# Reshaping a nanobody against Halobacillus salinus ubiquitin

The starting design is a nanobody that sits against a largely β-strand face of its target, ubiquitin from Halobacillus salinus (possibly just one domain of the protein). All structures here are computed, so every effect on binding is a prediction rather than a measurement.

Target: MYIQVTVDLKHYNQDEIDLRLSDHTTISRLIDLAFQVQEVANKPRDGGWVKIANKRIVCNGSDTLESGGVTSGDRIEIL

Starting nanobody: QVQLQESGGGLVQAGGSLRLSCAASGNSASTYNSGWYRQAPGKEREFVAAISEGGSPAYADSVKGRFTISRDNAKNTVYLQMNSLKPEDTAVYYCASGGGLYWGQGTQVTVSS

Modelled complex:
Amino acid sequence: MYIQVTVDLKHYNQDEIDLRLSDHTTISRLIDLAFQVQEVANKPRDGGWVKIANKRIVCNGSDTLESGGVTSGDRIEIL
Amino acid sequence: QVQLQESGGGLVQAGGSLRLSCAASGNSASTYNSGWYRQAPGKEREFVAAISEGGSPAYADSVKGRFTISRDNAKNTVYLQMNSLKPEDTAVYYCASGGGLYWGQGTQVTVSS
Repeated sequence: MYIQVTVDLKHYNQDEIDLRLSDHTTISRLIDLAFQVQEVANKPRDGGWVKIANKRIVCNGSDTLESGGVTSGDRIEIL
Repeated sequence: QVQLQESGGGLVQAGGSLRLSCAASGNSASTYNSGWYRQAPGKEREFVAAISEGGSPAYADSVKGRFTISRDNAKNTVYLQMNSLKPEDTAVYYCASGGGLYWGQGTQVTVSS
């Protein structure tokens, strides 16, 4: 199922972006895509972490969006 | 379906230590992360610590250096070692798995002055 999320890049000094992704997408892949779109110079961390800000849940890059409990409209803060 | 059971909570003096356990039963997916969250009366639930399947941890800033999360995959159990406890650590501690899909019932931790 495709979902739409907002990716918060405040820790990387970039504007937030909206992405529409399959919920089978891994959180590592989401981080890679967000960094590519916003031209973040840092390399994605292996096994990186995100916070689902509106749910106050932290997920690891090895999770899929679905297994991390992410749904459309969620805000994903890359840590 | 996963069922989570917390244990190890209790009353302890400030500066003391406790070790929480979260035992999982049912089907465990290798990709699920596990974590600890806490809620004090009148406050929102907050993140404490999480550990990936591969053993990489993350911590809230308020507990870094004092708490250690670990896992024993053979026992399907996640541990939270809490050292240098403070009265502000007083809360019900919940373990969670599957991005908050599964929650335990909570264990009370009370830290007295």

Numbering runs sequentially along each chain, not by an antibody scheme. The binder's framework holds a target strand: Tyr37 and Trp103 lie against target Ile57, and Phe47 against target Val58. Binder Tyr37 and Arg45 hydrogen-bond to the target backbone, and Glu44 forms a salt bridge with target Arg56. In CDR2, Ala50, Ser52 and Ala58 gather around target Trp49.

Each variant is built on the best design so far, called the template, and compared with it.

## Ser52Thr + Gly99Asn

True or false: Ser52Thr + Gly99Asn strengthens binding to the target. True, predicted binding improves, and this variant becomes the template.

Thr52 keeps serine's contacts with target Trp49 and Asn60. In CDR3, where glycine only grazed the target, Asn99 rests against Cys59 and hydrogen-bonds to Asp63 and the Ser67 backbone. Binder Lys64 also gains a salt bridge with target Asp46, and binder Arg45 a hydrogen bond to the target's Arg56 backbone. The new amide is a plausible contributor, though neither substitution is tested alone.

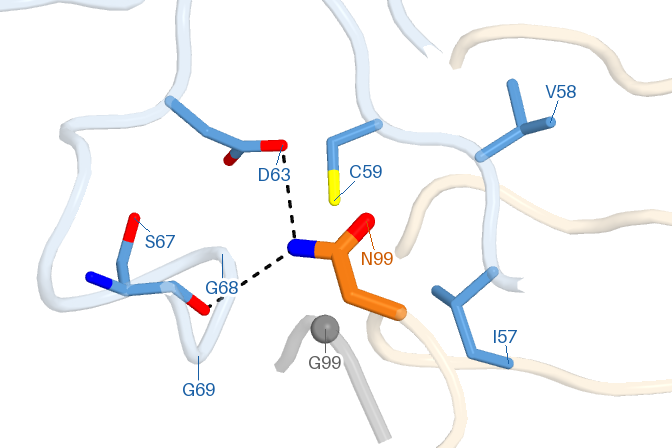
Gly99Asn near target Cys59, Asp63 and Ser67, with the old residue gray, the new one orange and the target's residues blue. Here and below, any dashes link polar atoms that lie close in one sampled model; a bond that most other predictions lack is treated as absent in the text.

## Pro57Thr

Would the Pro57Thr variant bind more weakly than the template, or more strongly? More strongly, the prediction says, and Thr57 is carried forward.

Both residues merely brush target Asp46 and Trp49, so contacts do not explain the gain. Removing proline's ring may let the CDR2 backbone settle more comfortably.

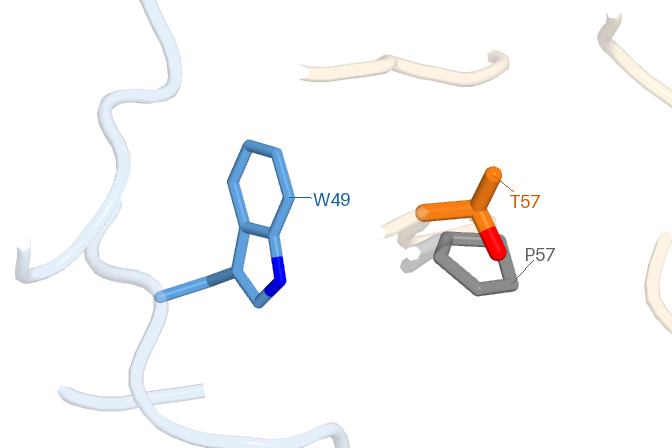
Pro57Thr with target Trp49.

## Ala58Gly

Would Ala58Gly make any difference to binding? Yes, predicted binding is far weaker, and Ala58 stays.

Alanine's methyl group lies against target Trp49, and without it no reliable binding arrangement emerges. Glycine probably both removes a nonpolar contact and loosens the backbone.

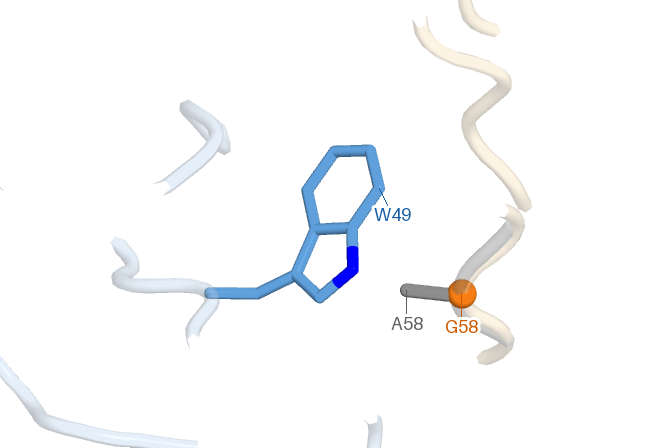
Ala58Gly overlaid on the template's pose, with target Trp49.

## Ser56Gly

True or false: Ser56Gly tightens binding. False; it is predicted to weaken, so the template stands.

Serine lightly touches target Trp49 and Asn60, while glycine skims only Trp49. Even slight polar contact with Asn60 may be useful.

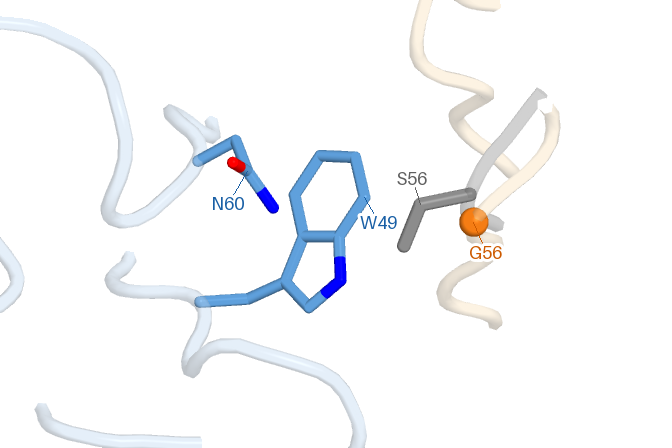
Ser56Gly with target Trp49 and Asn60.

## Ser56Tyr

Is weaker or stronger binding expected from Ser56Tyr? Much weaker, and the substitution is dropped.

Despite its size, tyrosine only grazes target Trp49 and loses serine's touch on Asn60. The binder shifts, and its Lys64 gives up the salt bridge with target Asp46. A bulky, rigid ring seems to fit poorly here.

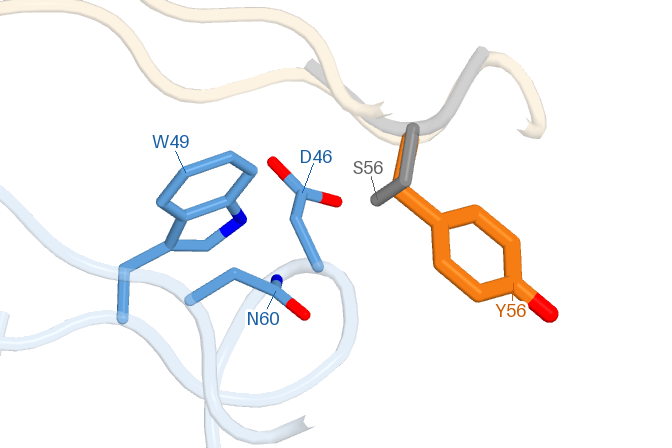
Ser56Tyr with target Asp46, Trp49 and Asn60.

## Ala50Ile + Thr57Glu

Would Ala50Ile + Thr57Glu bind any differently from the template? Yes, far more weakly by prediction, so neither is kept.

The variant has no dependable placement on the target. Isoleucine could crowd target Trp49 where alanine fits, and glutamate could repel target Asp46, which threonine brushes. Either might be responsible.

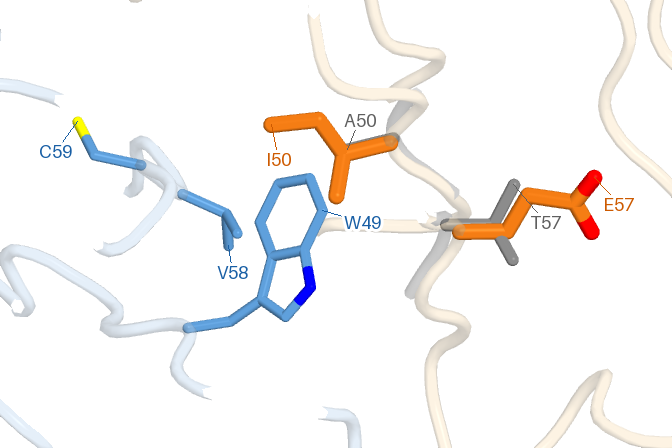
Ala50Ile + Thr57Glu overlaid on the template's pose, with target Trp49, Val58 and Cys59.

## Ala58Asp

True or false: Ala58Asp improves binding. False; computed binding falls sharply, and alanine remains.

The alanine contact with target Trp49 gives way to an uncertain pose. A carboxylate is probably costly to bury against that ring, especially near the target's acidic Asp46.

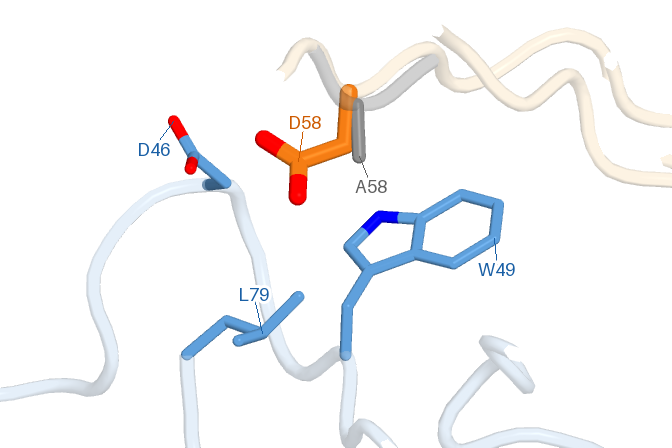
Ala58Asp overlaid on the template's pose, with target Asp46, Trp49 and Leu79.

## Ala50Val + Ala58Phe

Would Ala50Val + Ala58Phe weaken binding or strengthen it? It is predicted to weaken it greatly, leaving the template unchanged.

Both alanines touch target Trp49, and enlarging them together leaves no convincing complex. Overcrowding is a reasonable inference, but this pair cannot show which position objects.

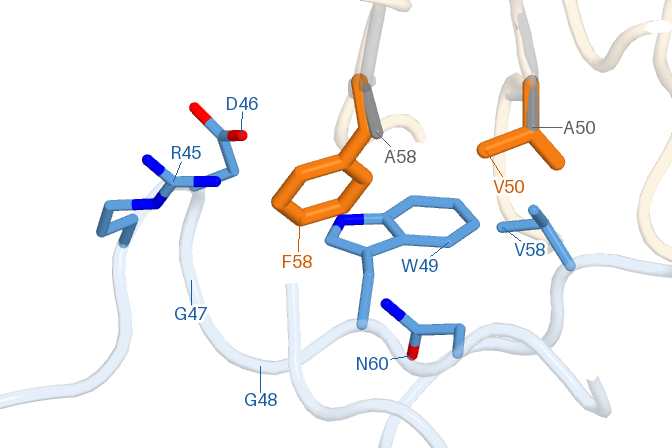
Ala50Val + Ala58Phe overlaid on the template's pose, with target Asp46, Trp49 and Val58.

## Glu53Ser + Ser56Gln + Ala58Val

Does Glu53Ser + Ser56Gln + Ala58Val change binding? Yes, modeled binding is stronger, and all three enter the template.

Position 53 makes no lasting target contact before or after. Gln56 goes well beyond serine's light touch, lying against target Trp49 and hydrogen-bonding to Asn60 and the backbone of Asp46 and Gly47. Binder Val58 keeps alanine's Trp49 contact and also reaches target Asp46. A long, flexible amide and a modestly larger nonpolar group appear to suit this patch, although their shares cannot be separated.

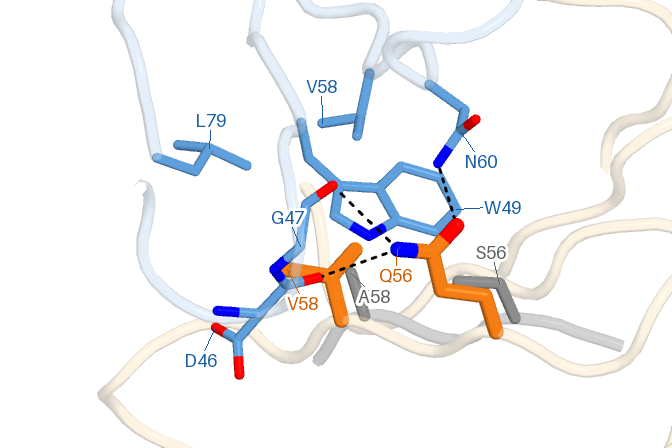
Ser56Gln + Ala58Val with target Asp46, Gly47, Trp49 and Asn60.

## Thr52Val + Thr57Arg

True or false: Thr52Val + Thr57Arg strengthens binding. False; the prediction is far weaker binding, so both threonines stay.

The binder adopts another pose. Val52 still meets target Trp49 but trades Asn60 for Leu79, and Arg57 loses threonine's faint contacts. Valine resembles threonine without its hydroxyl, so polarity at 52 may matter, though the arginine could equally drive the move.

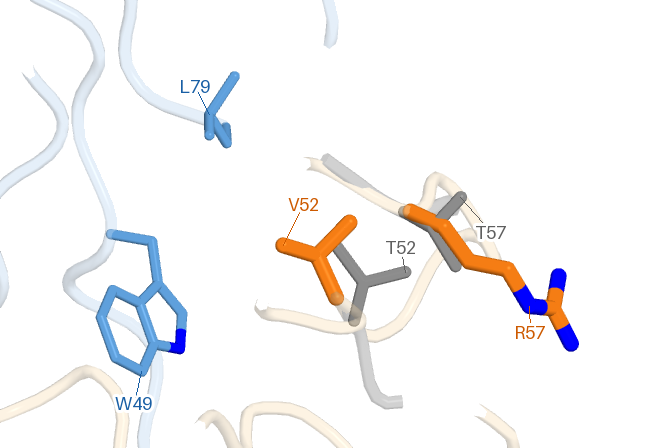
Thr52Val + Thr57Arg with target Trp49 and Leu79, the template overlaid on the variant's pose.

## Gly100Ile

Would the Gly100Ile variant bind more weakly or more strongly? Far more weakly, as computed, and glycine is retained.

Gly100 just skims target Ile57, and with isoleucine the binder finds no well-defined position. CDR3 may lack room here or need glycine's backbone freedom.

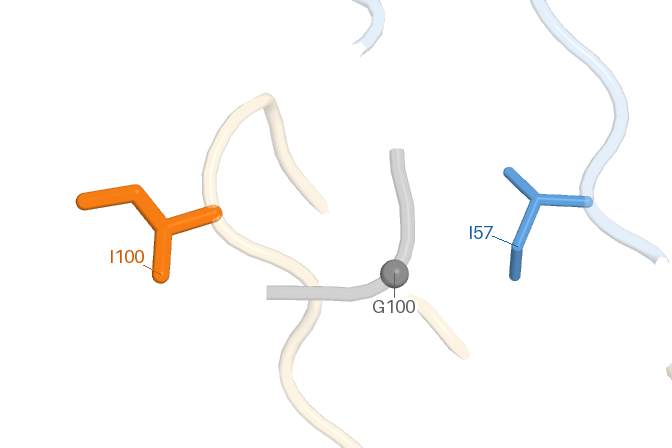
Gly100Ile overlaid on the template's pose, with target Ile57.

## Thr52Asn + Thr57Lys + Val58Leu

Would Thr52Asn + Thr57Lys + Val58Leu alter binding? Yes, it is expected to be weaker, and the variant is set aside.

Asn52 gains a hydrogen bond to target Asn60 but leaves Trp49. Lys57 grazes only Trp49, while Leu58 keeps valine's partners. Binder Gln56 loses its Trp49 contact and its bond to the Gly47 backbone, and binder Arg45 its bond to the target's Arg56 backbone. These losses apparently outweigh the new bond.

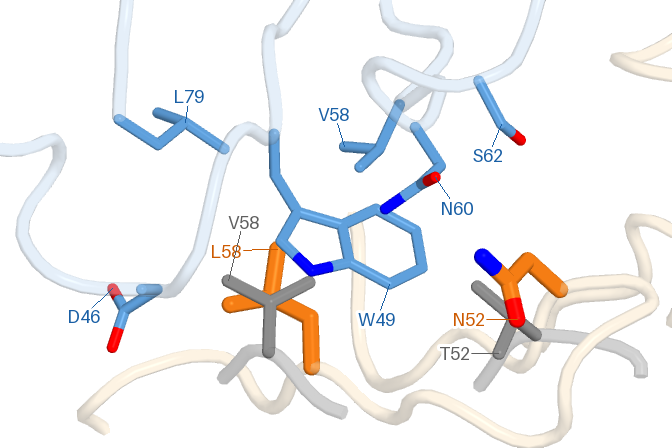
Thr52Asn + Val58Leu with target Asp46, Trp49 and Asn60.

## Thr57Ser + Asn99Arg

True or false: Thr57Ser + Asn99Arg makes binding stronger. False; predicted binding drops steeply, and neither is adopted.

Ser57 makes the same faint contacts as threonine. Arg99 forms a salt bridge with target Asp63 and touches Ser67, but gives up asparagine's hydrogen bond to the Ser67 backbone and its fit against Cys59 and Gly68. Binder Gln56 again loses target Trp49 and Gly47, and binder Arg45 loses target Arg56. Arginine may be too long for this site, though its effect is not isolated.

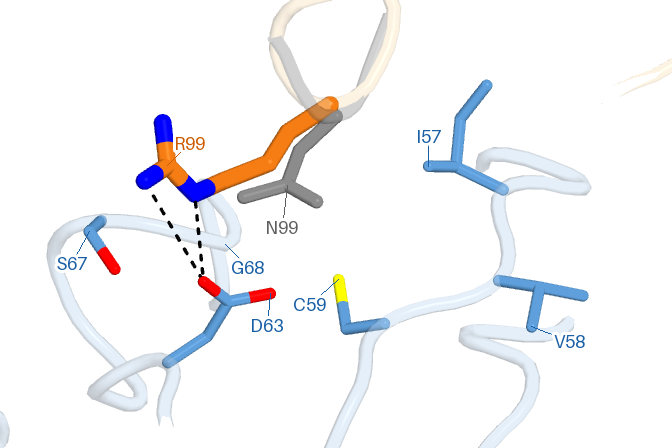
Asn99Arg with target Cys59, Asp63, Ser67 and Gly68.

## Val58Ser + Asn99Gly

Is Val58Ser + Asn99Gly likely to bind more weakly or more strongly? Much more weakly, according to the prediction, so the template holds.

No trustworthy pose results. Serine removes nonpolar bulk beside target Trp49, and glycine removes the amide that bonds to target Asp63 and Ser67. The starting design docks with Gly99, so that substitution alone may not explain the loss.

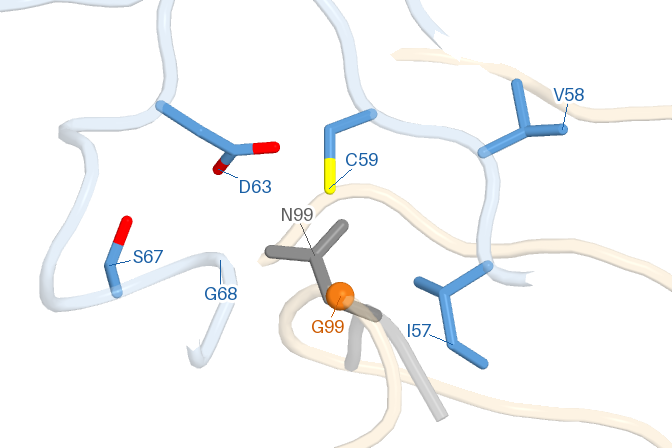
Asn99Gly with target Cys59, Asp63, Ser67 and Gly68.

## Asn99Lys

Would Asn99Lys bind any differently from the template? Yes, it is predicted to bind far more weakly, and Asn99 stays.

Lysine could in principle pair with target Asp63, yet asparagine's contacts give way to no settled pose. Together with the arginine variant, this suggests that a compact amide suits the site better than a long, positive side chain.

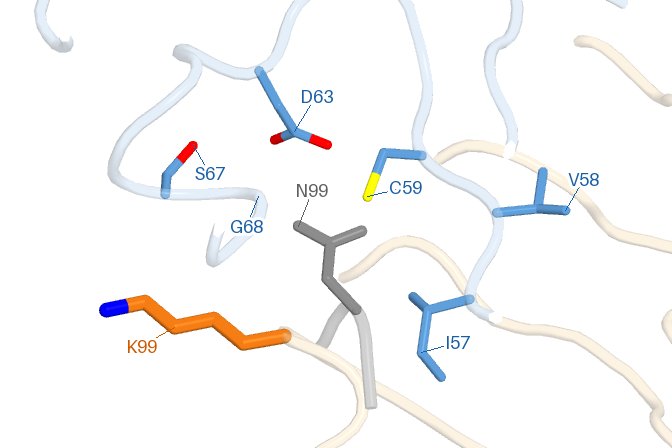
Asn99Lys overlaid on the template's pose, with target Cys59, Asp63 and Ser67.

## Ala50Val + Thr52Ile + Gln56Val

True or false: Ala50Val + Thr52Ile + Gln56Val improves binding. False; modeled binding is far weaker, and none is carried forward.

The binder docks differently. Val50 still touches target Trp49, but Ile52 swaps Trp49 and Asn60 for Asp46 and Leu79. Val56 cannot make glutamine's side-chain hydrogen bonds and has no stable contact. Losing these polar groups plausibly unseats CDR2.

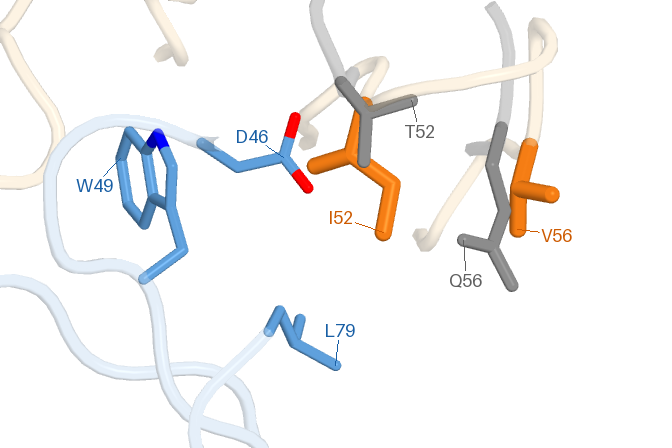
Thr52Ile + Gln56Val with target Asp46, Trp49 and Leu79, the template overlaid on the variant's pose.

## What this target wants

The best design carries Ser52Thr + Glu53Ser + Ser56Gln + Pro57Thr + Ala58Val + Gly99Asn. It has a confidently modeled interface and is predicted to bind far better than the start.

Final nanobody: QVQLQESGGGLVQAGGSLRLSCAASGNSASTYNSGWYRQAPGKEREFVAAITSGGQTVYADSVKGRFTISRDNAKNTVYLQMNSLKPEDTAVYYCASGNGLYWGQGTQVTVSS

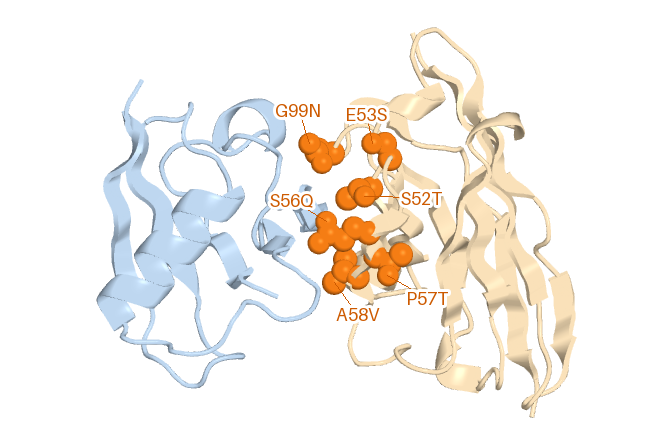
The whole final complex, with the target pale blue, the binder pale orange and side chains that differ from the start as orange spheres.

The predictions favor a close fit around target Trp49: small Ala50, compact and polar Thr52, and moderately sized, nonpolar Val58. They also favor neutral amides at the target's polar sites, with Gln56 reaching Asn60 and the Asp46–Gly47 backbone, and Asn99 reaching Asp63 and Ser67. Threonine is preferred to proline at binder position 57, despite little contact.

The framework, never varied here, supplies the rest. Its aromatic Tyr37, Phe47 and Trp103 cover target Ile57 and Val58, its Arg45 bonds to the target backbone, and Glu44 and Lys64 pair with target Arg56 and Asp46.

On the binder, the predictions argue against glycine or aspartate at 58, glycine or tyrosine at 56, lysine at 99 and isoleucine at 100. Larger residues at 50, purely nonpolar ones at 52, charges at 57, phenylalanine or serine at 58 and arginine at 99 also look unfavorable, but that evidence comes only from combined substitutions.